# Side-chain substitutions in a minibinder against a Caldithrix abyssi DUF1841 protein

The target is a DUF1841 family protein from Caldithrix abyssi, possibly just one domain of it. Its binding site is mostly helical, with loops contributing, and mixes hydrophobic, polar and charged side chains.

Target sequence: MEYNPLVAPHPEEWLELDEMERNTLVREYHERAGVKLPDQTMHATFHVIVENQLAEGLPDVVEALERLQNEGLDRHEAIHAIGSVLLEHIWKTVHAPDEFTETESYLKALRKLTKKSWLKKMKK

Starting 91-residue minibinder: QISIAEVLRNIRRRFRRFLRRVKDDLFYFSRFPIYLILAFLLDLIAKLLSDEEVYRRLFADDDDDDDDDEEDDEVFERLFDELFKAVFIPQ

Co-folded model of the target and the binder:
């Protein structure tokens, strides 16, 4: 199969791949698109994690994706926005574990995620 | 000033604590990439700390004080900003 972040992969086909195959497909897309990123591996890893959650149908992730696209982000940007919430959750939990000790805080952040909040992060 | 090795040891210790806390969580269980996320984050952090311009941004002068403990929290927050840029901002 070929990965295109603008088009959801079929969940069954995606989940049959191993994690390294998924990462390779995402990296190959970004190479074809000519995207220059400081860390291609880490970028692809967040793509894979978000796509895994979507393929498994995690409700808060699916709903966040739909909301972001309804607000005007394409699917690729929406994946980045969701991935950034996950990165921030991990970082805050590592740094301040008493405040962010549960996976539920990641899901709560997803429920609050909007196009506006994403664009504010991009401007930092 | 805090050495790069000391920063990395602190981050590794925090990552191990995080892993122990979340290892039984159903969300993280169904997929194994949390170990890969943390391994790749450590590699990226090591690269960022080795970049002279990034290092300078992380350890900006605190004027006349040598309050390294308070500076650690500020450095940690600045490090997130660098991570965010490295992962999500195209060049």
């Amino acid at each position: 199969m070929e990965y295109n972040p603008l088009v959801a992969p079929h969940p069954e086909e995606w989940l049959e791949l191993d994690e390294m195959e998924r990462n390779t497909l995402v990296r190959e897309y970004h190479e074809r698109a000519g995207v220059k990123l400081p860390d291609q591996t880490m970028h692809a890893t967040f793509h894979v994690i978000v796509e895994n959650q979507l393929a498994e149908g995690l409700p808060d992730v699916v709903e966040a994706l739909e909301r972001l696209q309804n607000e005007g982000l394409d699917r690729h940007e929406a994946i980045h926005a969701i991935g950034s919430v996950l990165l921030e959750h991990i970082w805050k939990t590592v740094h301040a574990p008493d405040e962010f000790t549960e996976t539920e805080s990641y899901l709560k952040a997803l429920r609050k995620l909007t196009k506006k909040s994403w664009l504010k992060k991009m401007k930092k | 000033q805090i050495s790069i090795a000391e920063v990395l040891r602190n981050i590794r210790r925090r990552f191990r604590r995080f892993l122990r806390r979340v290892k039984d969580d159903l969300f993280y269980f169904s997929r194994f990439p949390i170990y890969l996320i943390l391994a790749f984050l450590l590699d990226l952090i090591a690269k960022l700390l080795s970049d002279e311009e990034v290092y300078r941004r992380l350890f900006a002068d605190d004027d006349d004080d040598d309050d390294d403990d308070e500076e650690d929290d500020e450095v940690f927050e600045r490090l997130f900003d660098e991570l965010f840029k490295a992962v999500f901002i195209p060049q």

All structures and effects on binding here are computed predictions, which may be mistaken. Each design was compared with the parent, meaning the best design up to that point. Substitutions always refer to the binder.

## D25N/I37Y

The binder's Asp25, in a loop, hydrogen-bonded to target Thr103, while Ile37 in helix 3 packed against target Ile49. This design ranked far worse than the parent. Asn25 kept the hydrogen bond, but Tyr37 only grazed target Ile90, and helix 1 lost contacts with target Val94 and His95. The bulky ring may have fitted poorly, though neither substitution was tested alone.

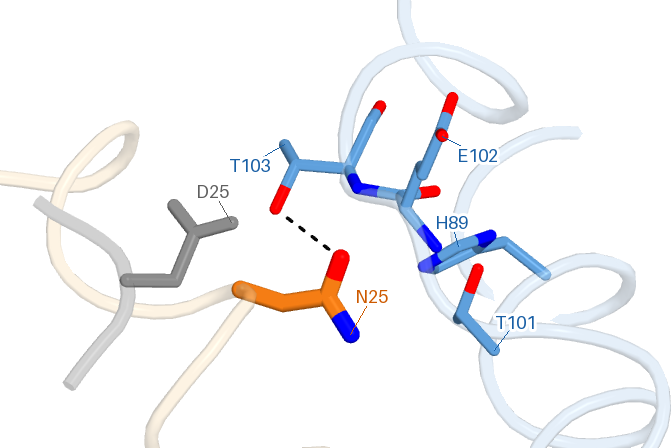
D25N near target Glu102 and Thr103, with the old side chain gray, the new one orange and target residues blue. Throughout, dashed lines are the polar contacts of just the one model drawn; the discussion ignores those that don't recur across predictions.

## I37S/F76R

Ile37 was changed along with Phe76 of helix 5, which lay against target Trp91 and His95 and made a backbone hydrogen bond to Trp91. The pair ranked far worse. Ser37 hardly reached the target, and Arg76 kept the packing but lost the hydrogen bond. Both put polar groups on largely hydrophobic surfaces, a plausible cost.

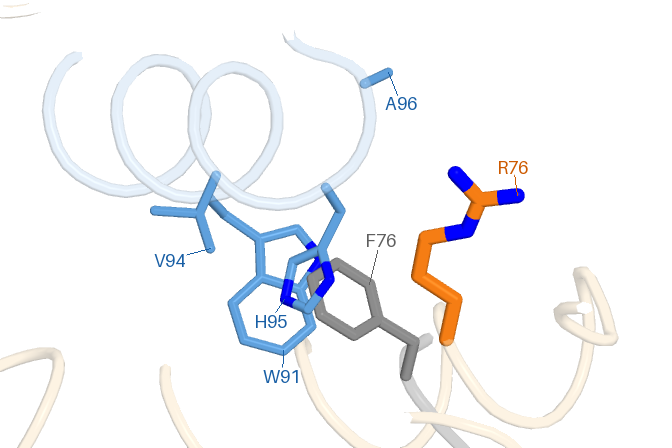
F76R beside target Trp91, Val94 and His95.

## D25V/R31L

Besides Asp25 and its bond to target Thr103, this design replaced Arg31 in helix 2, which formed a salt bridge with target Glu56 but also sat near target Arg22. It ranked worse. Val25 packed on target Glu102 and bonded to Thr103 through its backbone, whereas Leu31 made no lasting contact. Losing the salt bridge may have outweighed any relief from charge repulsion.

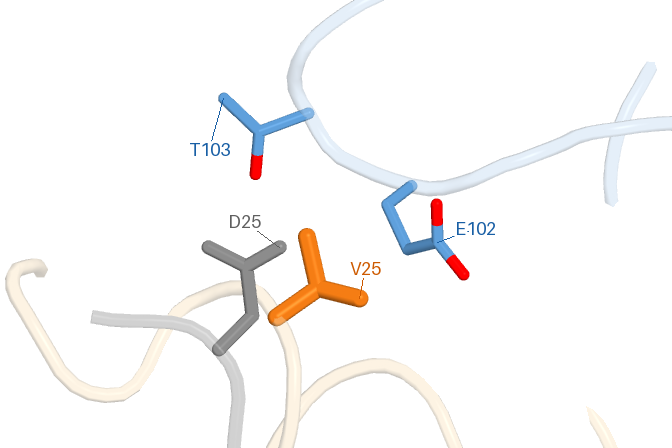
D25V next to target Glu102 and Thr103.

## F76Y/F88H

Phe76 rested on target Trp91 and His95, and Phe88, at the end of helix 5, sat among target Phe46, His80, Gly83, Ser84 and Leu87. The ranking was far worse, and the complex could not be modelled reliably. A smaller, more polar histidine might fill that pocket badly, but there were no dependable contacts to check.

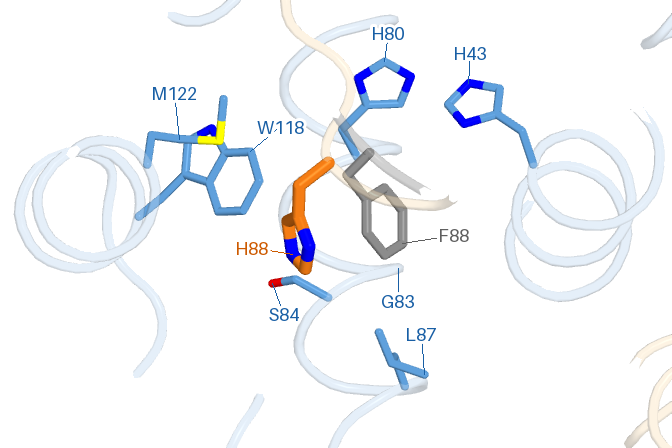
F88H amid target His43, His80, Gly83, Ser84 and Leu87.

## L41F/F84L

Leu41 in helix 3 touched target Met42, and Phe84 in helix 5 packed against target Ser84, Trp118, Lys121 and Met122. Exchanging their side-chain types gave a design that ranked worse. Phe41 contacted target Leu87 and Trp91 instead of Met42, while Leu84 picked up Leu87 but lost Trp118. The missing aromatic contact could account for some of the drop.

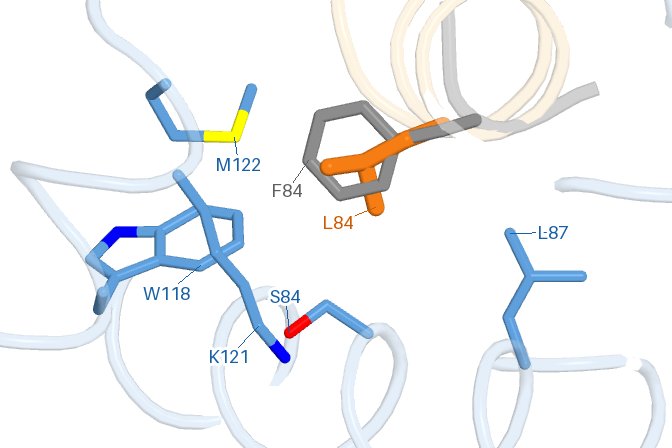
F84L with target Leu87, Trp118, Lys121 and Met122.

## R21T/F88L

Arg21 in helix 1 lay on target Pro97, and Phe88 occupied the pocket around target Gly83. This combination ranked worse. Thr21 only brushed Pro97 and Thr101 on the target, and Leu88 kept just Gly83 and Ser84. Both replacements were probably too short to cover the original surfaces.

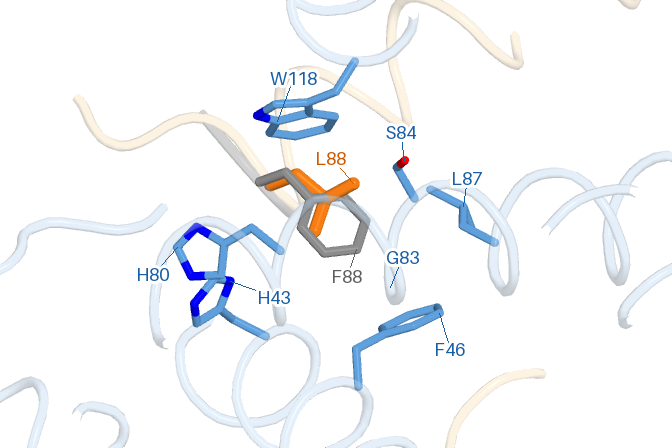
F88L near target Phe46, His80, Gly83 and Ser84.

## F18M/L79N

Phe18 in helix 1 covered target Thr93 and Val94, while Leu79 in helix 5 leaned on target Trp91. The design ranked far worse and had no trustworthy binding pose. Losing a rigid ring and adding a polar amide may have loosened the hydrophobic packing around this target helix.

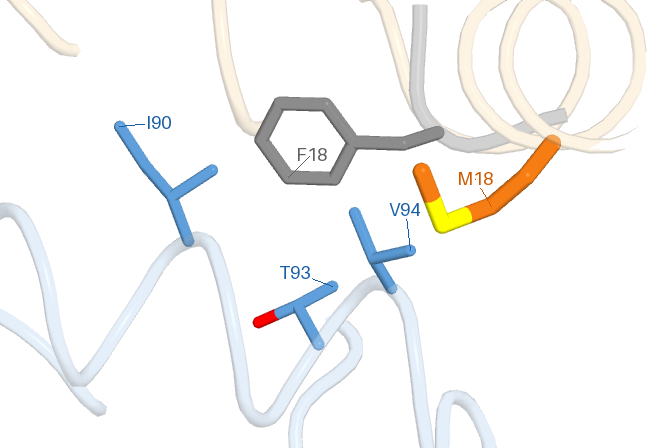
F18M, overlaid on the parent's pose, by target Ile90, Thr93 and Val94.

## R31E/L41T

These substitutions replaced Arg31, the partner of target Glu56, and Leu41, which packed on target Met42. Together they ranked worse. Glu31 found no stable partner, and Thr41 scarcely touched Met42. An acid would be expected to repel Glu56, and threonine offers less nonpolar surface than leucine.

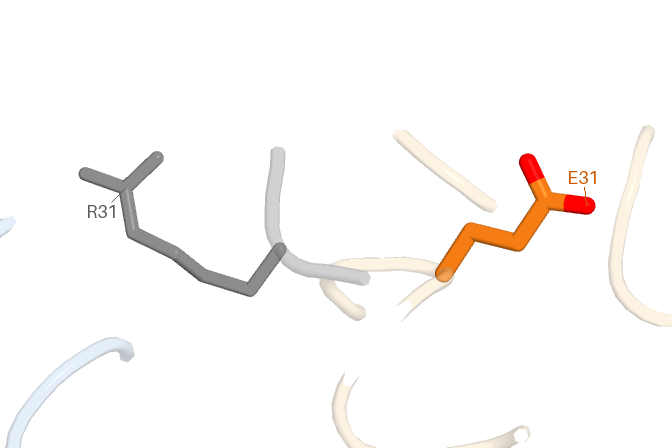
R31E, with the parent overlaid on the new pose and no target residue near enough to draw.

## R14K/F88Y

Arg14 in helix 1 packed on target Val94 and hydrogen-bonded to the backbone of His95, while Phe88 sat against target Gly83 and its neighbours. This design ranked better and became the parent.

Lys14 made only glancing contact. Tyr88 hydrogen-bonded to the backbone of target Gly83 and Ser84 and packed on His43 and Trp118, though it gave up Phe46 and Leu87. Binder Ala86 also gained a backbone bond with target Asp39. Tyrosine seems the likelier contributor, since it keeps the full ring that histidine and leucine lacked and adds a hydroxyl, but it was not isolated.

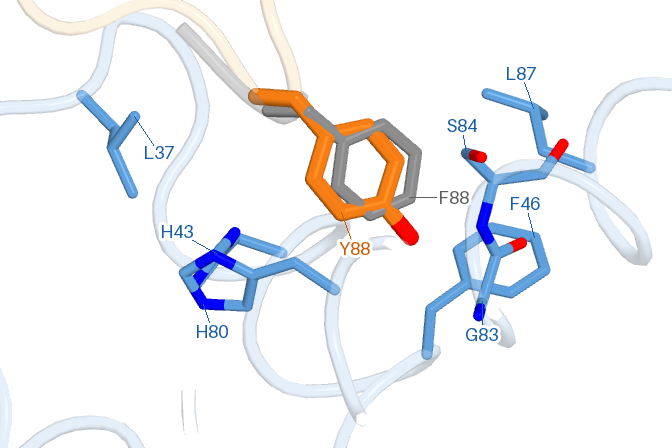
F88Y among target His43, His80, Gly83 and Ser84.

## R21M/V22I

In the new parent, Arg21 packed on target Pro97 and Phe100 and formed a salt bridge with Asp98, and neighbouring Val22 also touched Phe100. Replacing both ranked worse. Met21 lay against target Pro97 and Thr101, and Ile22 had no steady contact. Loss of the charge pair and the Phe100 packing was a likely cause.

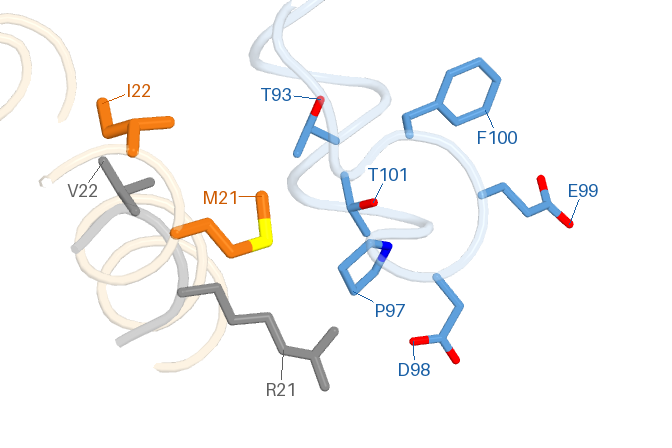
R21M and V22I beside target Pro97, Asp98, Phe100 and Thr101.

## F29Y/I45L

Phe29 in helix 2 contacted target Leu86 and Ile90, and Ile45 in helix 3 contacted target Trp91. The result ranked far worse, with no reliable placement of the binder. A hydroxyl against nonpolar residues or altered branching beside Trp91 could be responsible, but the contacts could not settle it.

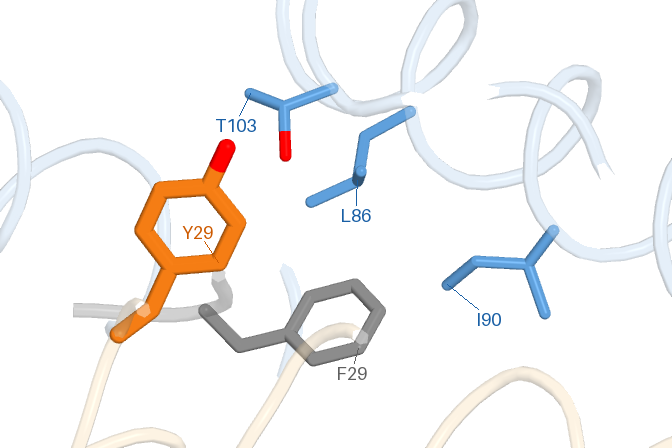
F29Y, superimposed on the parent's pose, near target Leu86, Ile90 and Thr103.

## R31V/F84Y

Arg31 still paired with target Glu56, and Phe84 still lay against target Ser84, Trp118, Lys121 and Met122. This design ranked far worse, and its binding mode was uncertain. Valine cannot form a salt bridge, and the added hydroxyl may have suited the Trp118 patch poorly.

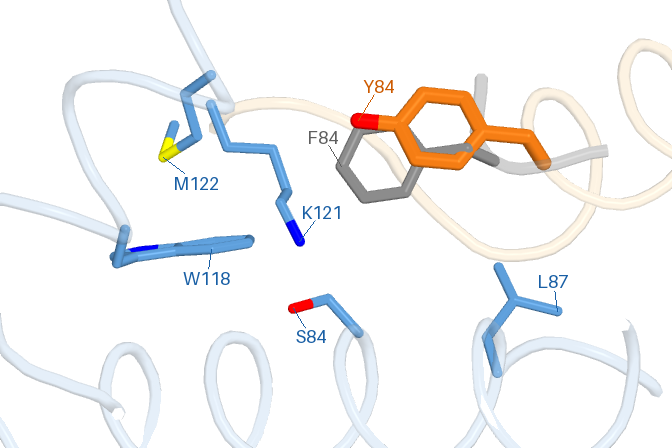
F84Y with target Ser84, Trp118, Lys121 and Met122.

## F40Q/L83I

Phe40 in helix 3 packed on target Thr41, Met42 and Thr45, while Leu83 in helix 5 touched target Trp91. The design ranked better, and both substitutions were carried forward.

Gln40 preserved that packing and added a hydrogen bond to Thr45, and Ile83 reached target Leu87 as well as Trp91. Elsewhere, binder Phe32 gained target Leu86 as binder Phe29 lost it. An amide plausibly suits a threonine-rich surface and isoleucine's branching may fit the neighbouring hydrophobic one, but the credit cannot be divided.

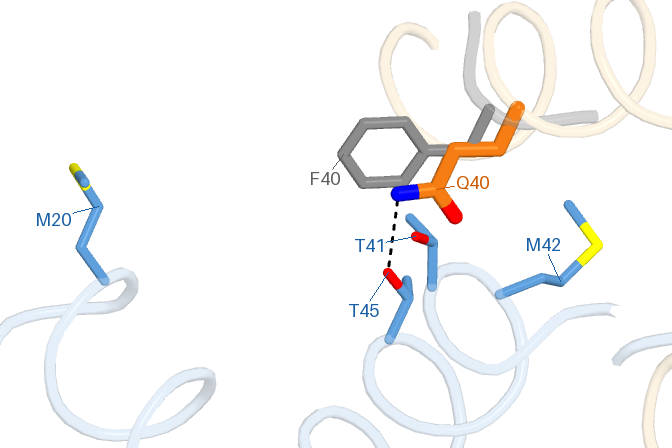
F40Q against target Thr41, Met42 and Thr45.

## D65S/F76M

Asp65 sat in a loop without a consistent target contact, whereas Phe76 packed on target Trp91 and His95. The ranking stayed about the same, so the parent was kept. Ser65 likewise made no steady contact, and Met76 preserved both the packing and the backbone bond to Trp91. A flexible hydrophobic chain could apparently stand in for the ring.

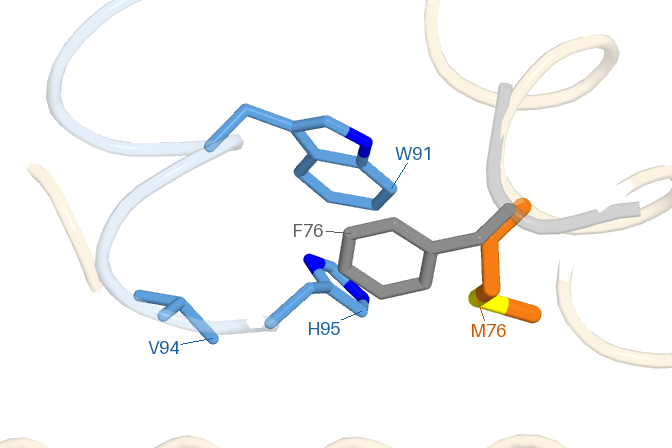
F76M alongside target Trp91, Val94 and His95.

## I37L/F76Y

By now Ile37 contacted target Phe46, Ile49 and Ile90, and Phe76 remained on target Trp91 and His95. This pair ranked worse. Tyr76 reproduced the old contacts, but Leu37 retained only Phe46. Taken with the tyrosine and serine variants, that suggested position 37 depends on isoleucine's shape as well as its hydrophobicity.

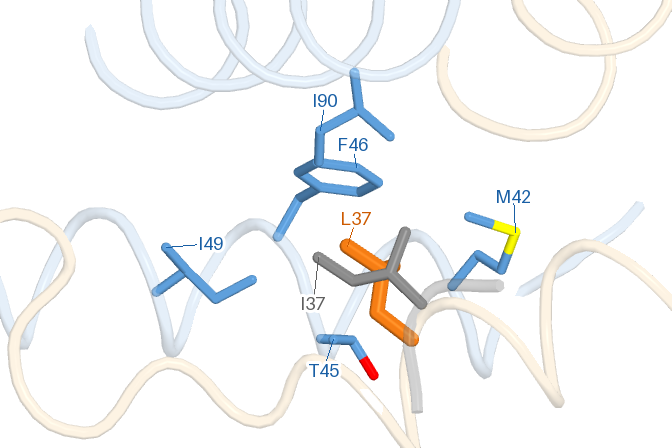
I37L among target Phe46, Ile49 and Ile90.

## R21H/V87H

Arg21 packed on target Pro97, hydrogen-bonded to its backbone and paired with Asp98. Val87 in helix 5 touched target Met42, His43 and Leu87, with a backbone bond to His43. The design ranked far worse, and the binder shifted on the target. His21 lost the polar interactions, while His87 hydrogen-bonded to target His30 and His76 and left Met42 and Leu87. The larger polar ring may not have fitted valine's place, and its new bonds evidently did not make up for the losses.

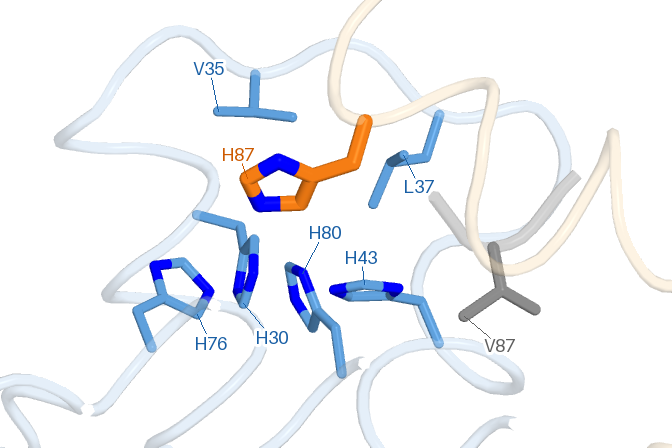
V87H near target His30, His43 and His76, with the parent overlaid on the new pose.

## L36M/L41I

In helix 3, Leu36 just skimmed target Thr45, and Leu41 packed on target Met42. Changing both ranked worse. Met36 had no persistent contact, while Ile41 kept Met42 and added target Trp91. These local contacts explain little, although binder Tyr28 also lost its hold on target His89 and binder Phe32 left target Leu86.

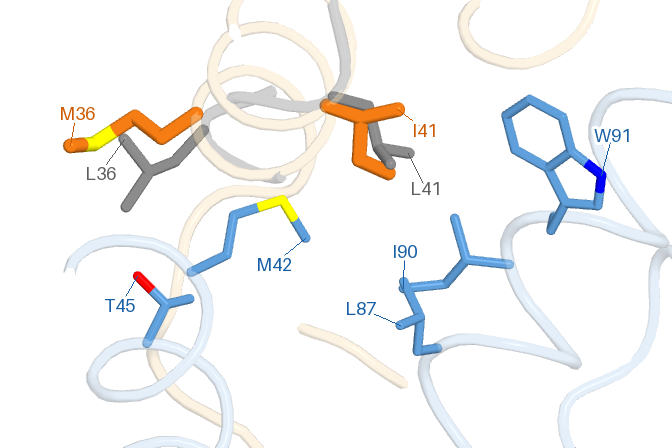
L41I and L36M with target Met42, Thr45 and Trp91.

## L79T/F84Y

Leu79 lay on target Trp91, and Phe84 on target Ser84, Trp118, Lys121 and Met122. The design ranked worse. Thr79 still touched Trp91. Tyr84 hydrogen-bonded to Trp118 but kept its packing only with Ser84, and binder Tyr88 lost Trp118 too. The hydrogen bond probably cost more in packing than it returned.

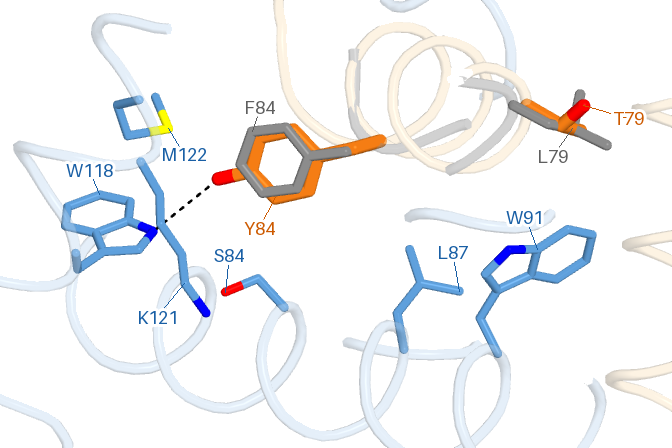
F84Y and L79T with target Ser84, Trp91, Trp118 and Met122.

## The final design and what the target favors

The best design carried R14K/F40Q/L83I/F88Y. It ranked far better than the start, and its interface was predicted with confidence.

Final sequence: QISIAEVLRNIRRKFRRFLRRVKDDLFYFSRFPIYLILAQLLDLIAKLLSDEEVYRRLFADDDDDDDDDEEDDEVFERLFDEIFKAVYIPQ

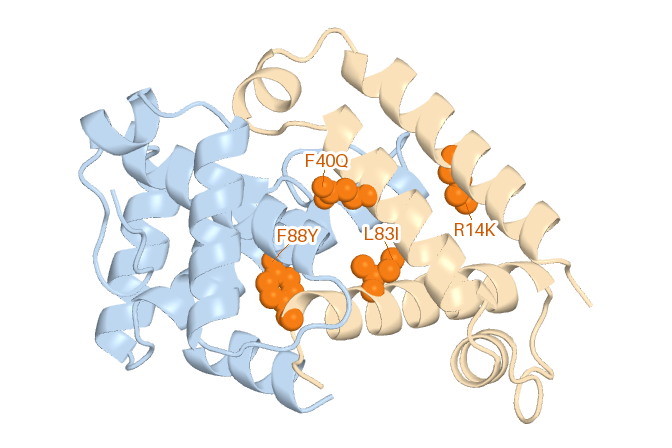
The final complex, with the target pale blue, the binder pale orange and the side chains changed by R14K/F40Q/L83I/F88Y as orange spheres.

Substitutions came in pairs, so preferences at single positions are inferences. The predictions favor a hydrophobic core in which binder Ile45, Phe76, Leu79, Phe80 and Ile83 surround target Trp91, with methionine apparently tolerated at 76. They also favor Phe18 over target Thr93 and Val94, Ile37 against Phe46, Ile49 and Ile90, Leu41 on Met42, compact Val87 beside His43, and Phe84 against Trp118 and Met122.

Polar groups were favored where they added a hydrogen bond while staying well packed, as binder Tyr88 did at the target's Gly83 and Ser84 backbone and Gln40 did at Thr45. At the edges, the predictions favor arginine at 21, for target Asp98, and at 31, although the latter ended up contacting target Gln53 and Leu58 rather than Glu56.

The changes to avoid, on these predictions, are removing those arginines, shrinking the rings at 84 and 88, reshaping Ile37, and putting polar side chains at core positions such as 79 and 87. Even a new hydrogen bond was not favored when it came at the expense of packing.